# Design review: a nanobody against a DUF3892 domain-containing protein

The nanobody covers a largely hydrophobic surface of this DUF3892 domain-containing protein, where isoleucines on several strands are bordered by acidic side chains, a glycine-containing loop and the end of a helix. All structures and binding effects described here are computed, and none has been measured.

Target sequence: MEVENMTNRNGNKVPNQFIIIDDDENILFQSYNTIIAKIDGKNGKIFLDANYWDYSKTTGKYRNIFLNESKKETEKKIKSGEYELVDLN

Starting nanobody: QVQLQESGGGSVQAGGSLRLSCVASGSSFIIFFTDWYRQAPGKQRELVAGITIFGRTKYGDFVKGRFTISRDNAKNTVYLQMDSLKPEDTAVYYCAARARDENGYYREYWGHGTQVTVSS

In silico complex, binder last:
Amino acid sequence: MEVENMTNRNGNKVPNQFIIIDDDENILFQSYNTIIAKIDGKNGKIFLDANYWDYSKTTGKYRNIFLNESKKETEKKIKSGEYELVDLN
Amino acid sequence: QVQLQESGGGSVQAGGSLRLSCVASGSSFIIFFTDWYRQAPGKQRELVAGITIFGRTKYGDFVKGRFTISRDNAKNTVYLQMDSLKPEDTAVYYCAARARDENGYYREYWGHGTQVTVSS
Repeated sequence: MEVENMTNRNGNKVPNQFIIIDDDENILFQSYNTIIAKIDGKNGKIFLDANYWDYSKTTGKYRNIFLNESKKETEKKIKSGEYELVDLN
Repeated sequence: QVQLQESGGGSVQAGGSLRLSCVASGSSFIIFFTDWYRQAPGKQRELVAGITIFGRTKYGDFVKGRFTISRDNAKNTVYLQMDSLKPEDTAVYYCAARARDENGYYREYWGHGTQVTVSS
């Protein structure tokens, strides 16, 4: 398992926002102590935590950086089923 | 889109060395995994080595310490140093990357391959 702080758009490390690569090649975004998003690194499937994916402005900001998209784009992908809402915590 | 270009292939005598390069280019992308595969005629493509965005490496069993994967983030380049080459290492070597592109899609991208030929 590897854990690193997220880098903001200015190239600086951001406290309490983490990217995790686990031993199964999953890529996780963790905000503070909460897993927000998961990418299955083998098949590309994307999961968002049903309760916390849009919990706060801070979570939303760094989720958008992680997913490289806006909240509106994320909402469309949830609605279409491209992103799956699950319990990641 | 992410584009990958391999280089550094060629012909070498058994026991020799080659260094392969994989250069990534494109608009706004994040590569999480870069892997080298190889495929000889009539054989299945097999994993040679992989490296994560954070630098953790993995190797196919047949490598047995002869190859080293590394990266240079400033150049968007991943290297495969191949030492103690054997005739059975003769193959086309492919670079593959799993990445989020500029549109937020997570996909696997492949280079076109580079030929490595090892003579007795």

Residues are numbered sequentially along each chain, without an antibody numbering scheme. Mutations are always in the binder, and each step is made from and compared with the baseline, the best design so far.

At the start, the binder's CDR1 lies over target I21, E25 and I27. CDR2 meets the region around target E2, while CDR3 reaches from target E25 across I39 and G41 to L67 and N68.

## 1. N103E

The predicted effect of N103E is inconsequential. Binder N103, in CDR3, only grazes target N68 and K77. The glutamate hydrogen-bonds to K77 through its backbone, and binder Y105 settles against that lysine, but binder R56 loses its salt bridge to target D23. These changes may offset one another, and the baseline stays.

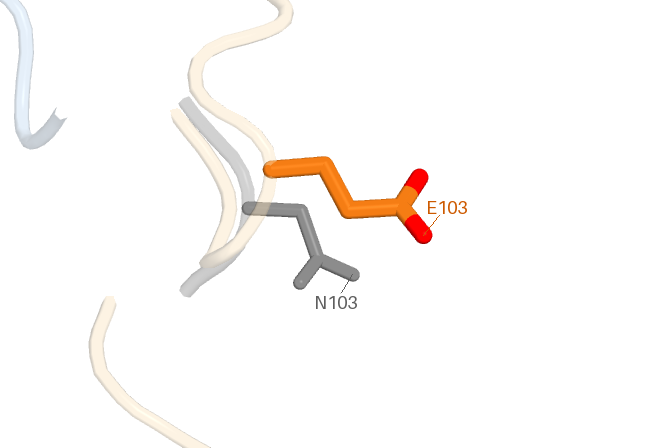
N103E, with no target residue near enough to draw; close-ups show old side chains in gray, new ones in orange and target residues in blue. These views use one predicted model apiece and draw its polar contacts as dashes; the text goes by what most predictions agree on, which may be fewer bonds.

## 2. F54N + R98T

Here F54N + R98T lowers predicted binding sharply. In the baseline, F54 of CDR2 rests on target E2, E4, I19 and I21, while R98 of CDR3 forms a salt bridge with target E25 and a hydrogen bond to the G41 backbone. The variant has no reliable pose. It gives up both a hydrophobic ring and a positive charge, and either loss could be responsible.

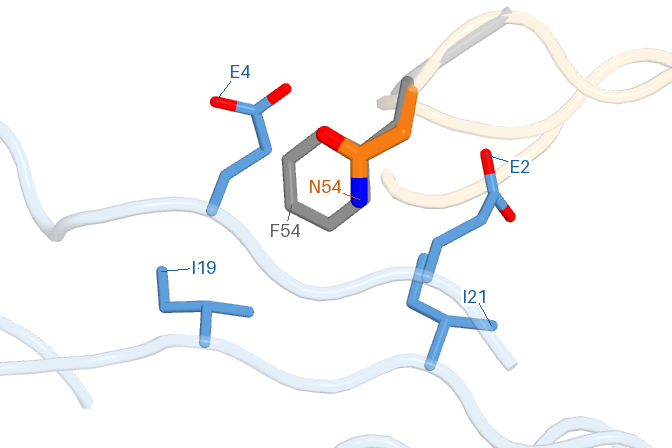
F54N, with the variant laid onto the earlier design's pose, beside target E2, E4, I19 and I21.

## 3. Y105L

When Y105L is introduced into the baseline, predicted binding is essentially unchanged. The CDR3 tyrosine only brushes target E82, and leucine finds no lasting contact, so there is probably little to lose here. The mutation is not kept.

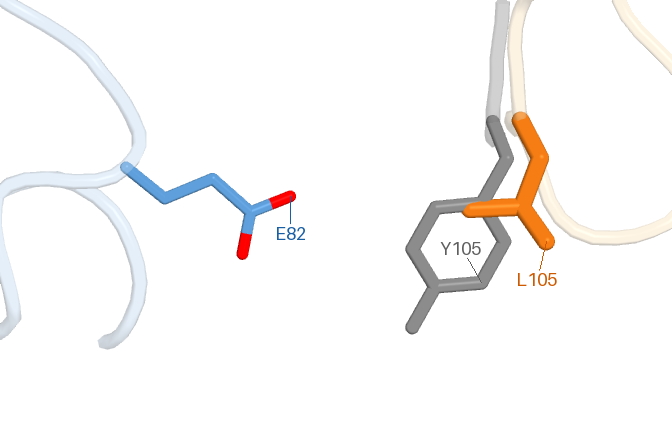
Y105L beside target E82.

## 4. F54K

With F54K, the binder is expected to hold the target far less firmly. The ring's contacts with target E2, E4, I19 and I21 give way to a complex that cannot be modelled with confidence. Lysine might seem suited to the glutamates, but this result and step 2 both suggest that the site needs a nonpolar face over the isoleucines.

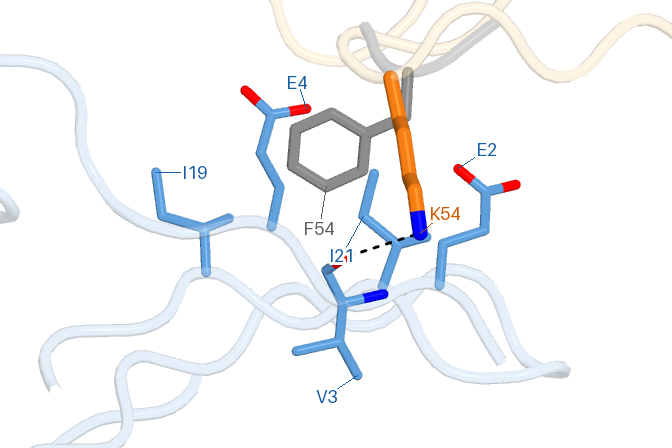
F54K among target E2, V3, E4, I19 and I21.

## 5. T52V + G55R

If the binder acquires T52V + G55R, both in CDR2, the modelled complex is much less stable. Valine, similar to threonine in size but lacking its hydroxyl, trades a hydrogen bond to target E2 for contact with I21. G55 barely reaches E2, and arginine makes no consistent contact. The missing hydroxyl or the loss of glycine's backbone freedom could explain the drop; this step cannot separate them.

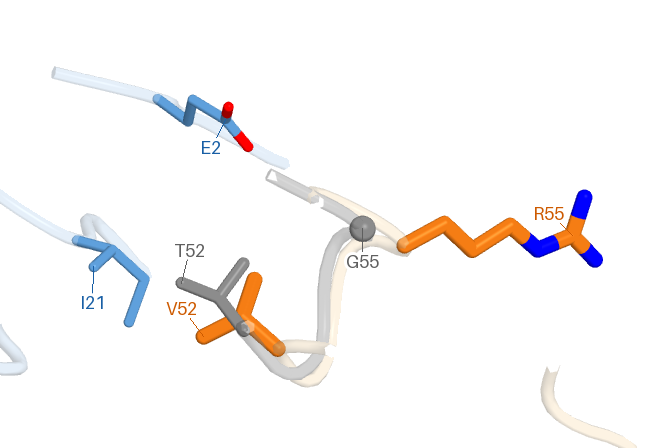
T52V + G55R with target E2 and I21.

## 6. Y106F

The computed effect of Y106F is beneficial. This CDR3 ring sits against target I27, I39, G41 and G44 before and after, and only the hydrogen bond to the G41 backbone disappears. In such nonpolar surroundings, that bond may not repay the cost of stripping water from a hydroxyl. Y106F enters the baseline.

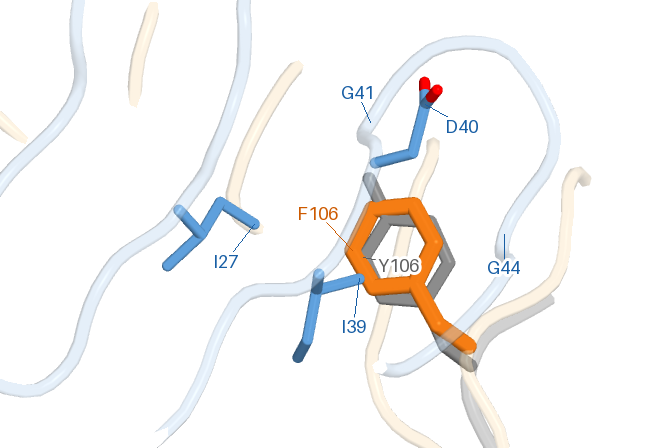
Y106F against target I27, I39, D40, G41 and G44.

## 7. F33W

Here F33W cuts predicted binding steeply. F33, in CDR1, nestles against target I21, E25 and I27, whereas the tryptophan variant yields no trustworthy pose. The larger ring system may not fit a space that phenylalanine already fills.

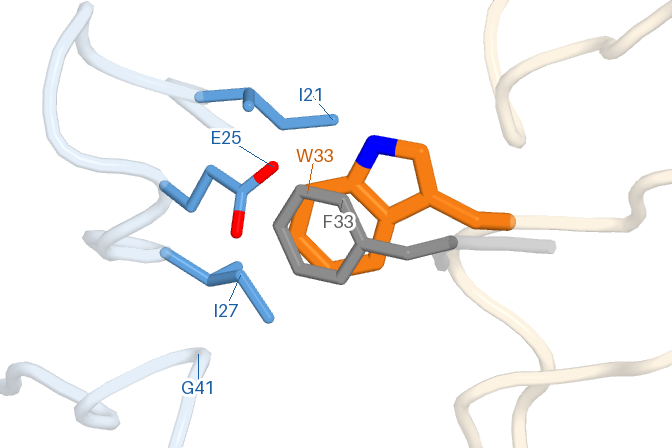
F33W with target I21, E25, I27 and G41.

## 8. R56K + D101S

When R56K + D101S is introduced, predicted binding improves. In CDR2, lysine preserves the arginine's contacts: packing and a backbone hydrogen bond with target E2, and a salt bridge with D23. In CDR3, D101 has only a marginal contact with target N68 in this baseline, while serine hydrogen-bonds to it through the backbone. Removing a negative charge near an acidic target may help, but neither mutation is tested alone. Both are carried forward.

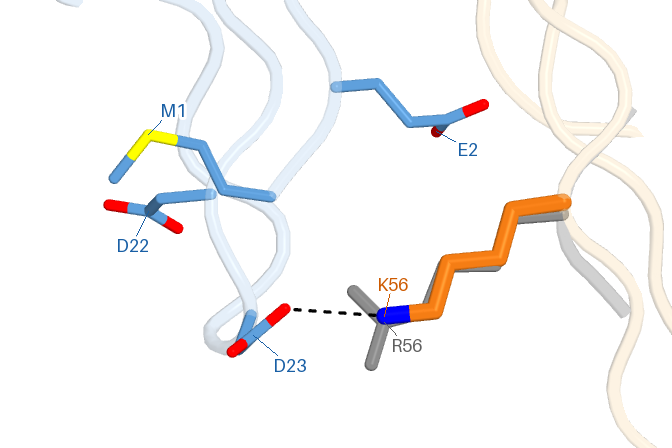
R56K beside target M1, E2, D22 and D23.

## 9. T52R

With T52R, the binder is predicted to hold the target less firmly. Threonine lies against target E2 and hydrogen-bonds to it. Arginine instead forms a salt bridge with E2, touches I21 and bonds to the D22 backbone, so the contacts alone do not explain the decline. Together with step 5, it suggests that a compact hydroxyl side chain suits this position.

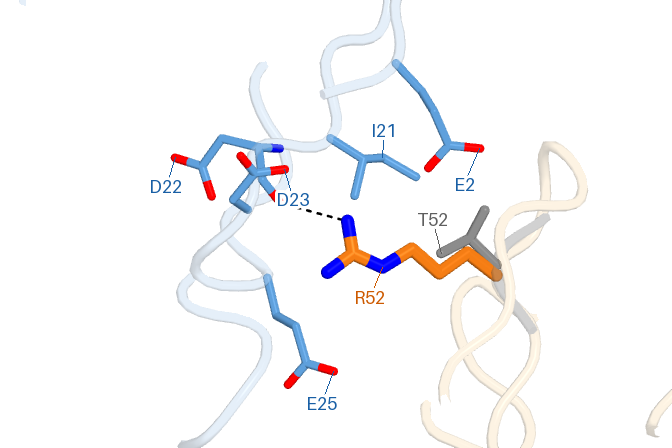
T52R among target E2, I21, D22, D23 and E25.

## 10. N103L

If the binder takes on N103L, the modelled complex is about as stable as before. The backbone of N103 now hydrogen-bonds to target N68 and K77, while leucine has no persistent contact. The bond from binder S28 to target N68 also goes, as does the contact of binder R100 with target F66. As in step 1, this edge of the interface appears forgiving, and the baseline stays.

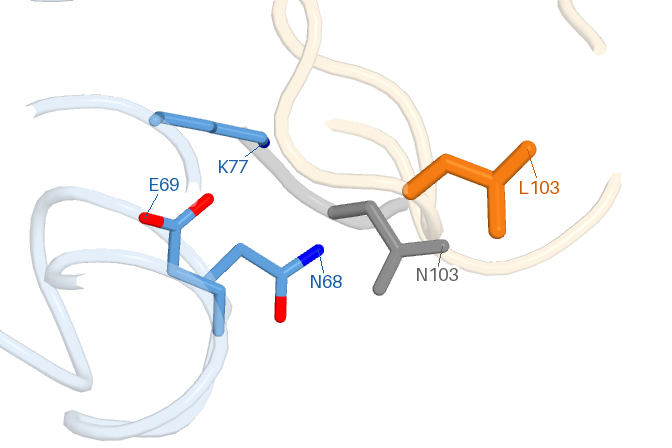
N103L near target N68, E69 and K77.

## 11. F33H

The predicted effect of F33H is strongly detrimental. In place of phenylalanine's fit against target I21, E25 and I27, there is no dependable pose. Histidine is smaller and more polar, and its failure alongside tryptophan's suggests that an aromatic ring is not sufficient in itself.

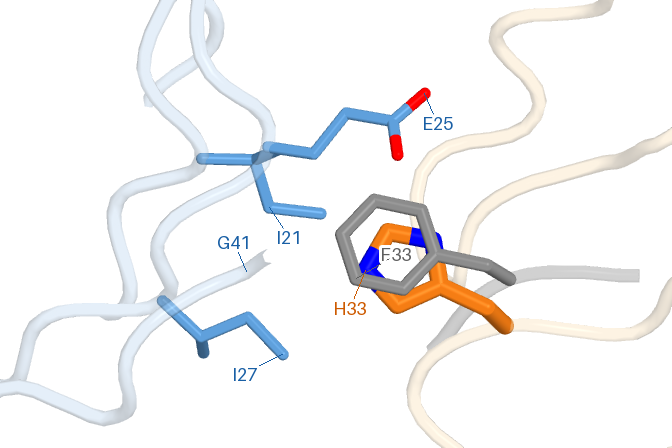
F33H with target I21, E25, I27 and G41.

## 12. S101A

Here S101A keeps predicted binding steady. The backbone hydrogen bond to target N68 fades to a glancing contact, and binder R100 slips off target F66. Neither that bond nor the serine hydroxyl seems essential. The baseline retains serine.

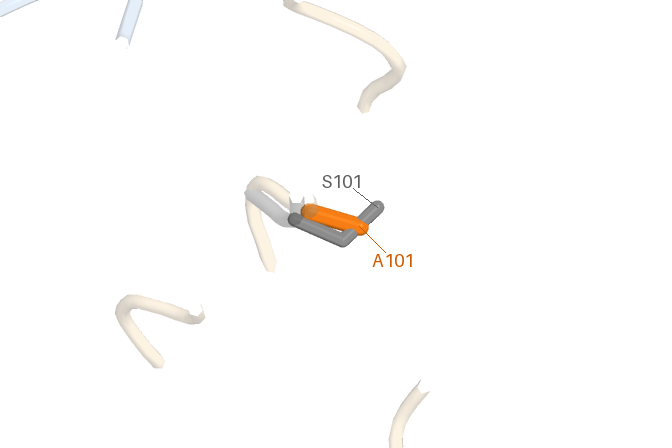
S101A, with no target residue near enough to draw.

## 13. R98K + F106N

When R98K + F106N is introduced, predicted binding is greatly weakened. Lysine keeps the salt bridge to target E25 but not the bond to the G41 backbone. Asparagine gives up the ring's contacts with target I27, I39, G41 and G44. Elsewhere, binder K56 and N103 lose backbone hydrogen bonds to target E2 and K77, and binder R100 leaves target F66. Uncovering the hydrophobic patch is a plausible cause, though R98K may share the blame.

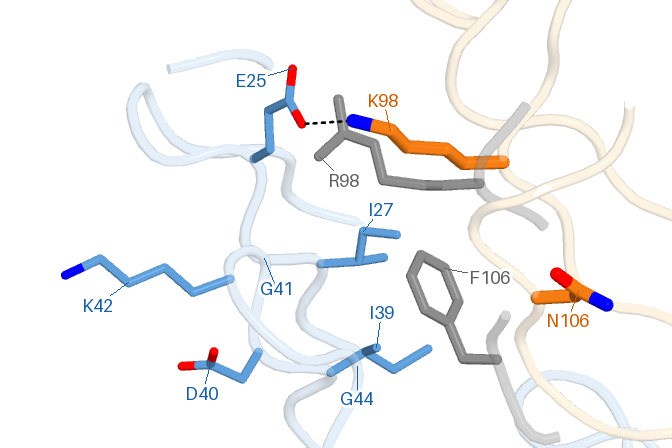
R98K + F106N with target E25, I27, I39, G41 and G44 among the residues drawn.

## 14. K56H

With K56H, the binder's expected hold on the target loosens. Histidine still lies against target E2 but loses the backbone hydrogen bond to it and the salt bridge to D23. Being shorter and mostly neutral, it probably cannot serve this acidic edge as lysine or arginine does.

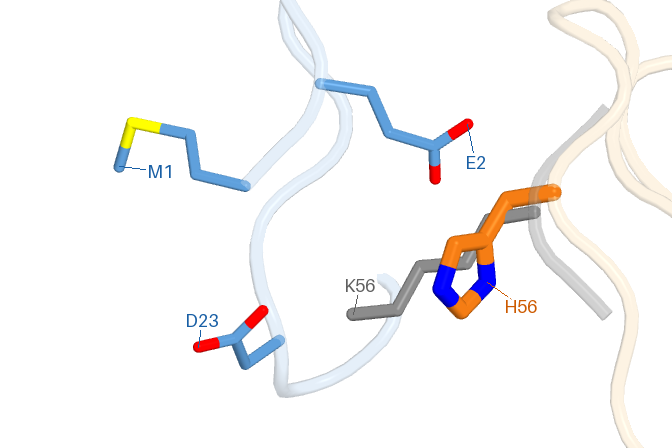
K56H beside target M1, E2 and D23.

## 15. R100L

If the binder acquires R100L, the modelled complex is more stable. In the baseline, this CDR3 arginine hydrogen-bonds to the backbone of target I65 and F66 and leans on F66 and L67. Leucine simply rests on L67 and N68. A compact nonpolar side chain may suit this helix end better than a flexible, charged one that is costly to bury. R100L joins the baseline.

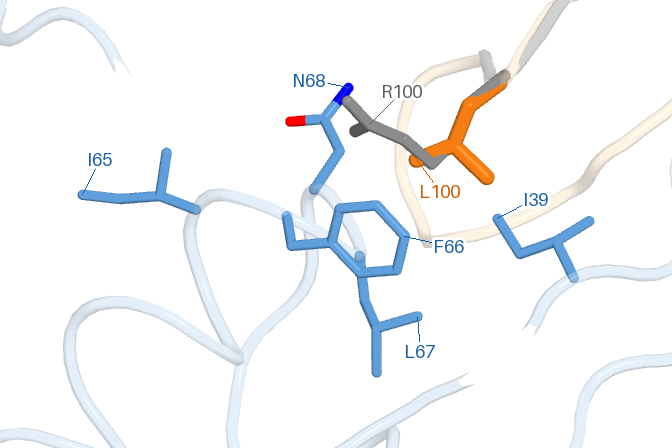
R100L with target I39, I65, F66, L67 and N68.

## 16. F33V

The computed effect of F33V is severely detrimental. Valine no longer reaches target I21 or I27 and scarcely meets E25. The interface shifts: binder F32 and L100 pick up target F66 and I39, respectively, while L100 loses target N68 and binder F106 loses target G41. All three replacements at position 33 suggest that both the shape and the nonpolar character of phenylalanine matter.

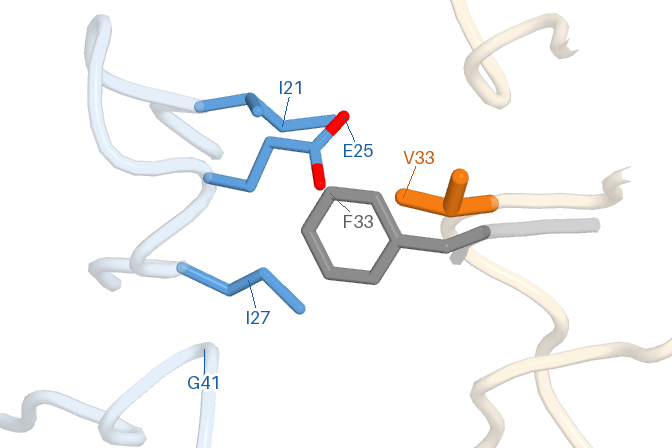
F33V with target I21, E25, I27 and G41.

## 17. R98K + L100F

Here R98K + L100F lowers predicted binding markedly. This time lysine keeps both the salt bridge to target E25 and the bond to the G41 backbone. Phenylalanine adds target I39 and I46 to leucine's contacts, but binder N103 and G104 lose their backbone pairing with target N68 and L67. The bulkier ring may displace CDR3, although R98K also features in step 13 and cannot be cleared. The baseline stays.

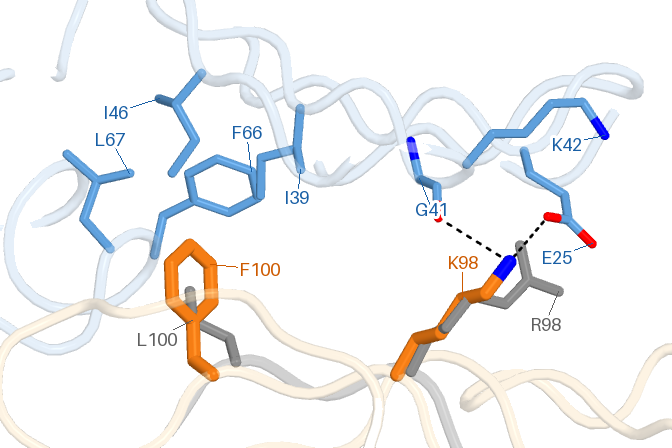
R98K + L100F with target E25, I39, G41, I46 and L67 among the residues drawn.

## The resulting design

The best design is the baseline from step 15, carrying R56K + R100L + D101S + Y106F. Its interface is modelled with confidence, and it is predicted to bind far better than the starting nanobody.

Final sequence: QVQLQESGGGSVQAGGSLRLSCVASGSSFIIFFTDWYRQAPGKQRELVAGITIFGKTKYGDFVKGRFTISRDNAKNTVYLQMDSLKPEDTAVYYCAARALSENGYFREYWGHGTQVTVSS

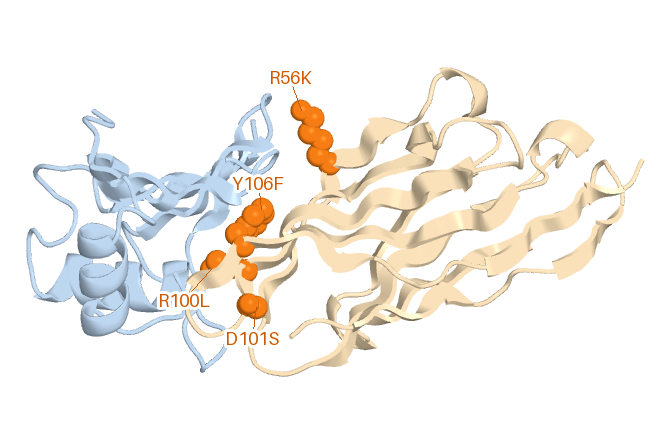
The whole final complex, with the target in pale blue, the binder in pale orange and the side chains that differ from the start as orange spheres.

## What this target wants from a binder

The predictions favor nonpolar cover for the target's isoleucines: binder F33 over I21 and I27, F54 over I19 and I21, and F106 over I27 and I39. Position 33 tolerates none of the larger, smaller or more polar residues tried, and position 106 does better without a hydroxyl. Against target L67, binder position 100 does better with leucine than with arginine.

Along the acidic border, they favor the small hydroxyl of binder T52 at target E2 and a long, positive side chain at position 56 for target D23. Binder K58 and R98 pair with target E25. Keeping both is the cautious choice, since K58 is untested and R98 changes only alongside other mutations. Binder positions 103 and 105 appear permissive, and 101 accepts serine or alanine.

The predictions argue against putting charged or polar side chains in place of these phenylalanines, and against adding bulk merely to gain contacts: the variants with R52 and F100 both reach more of the target, yet are expected to bind less well.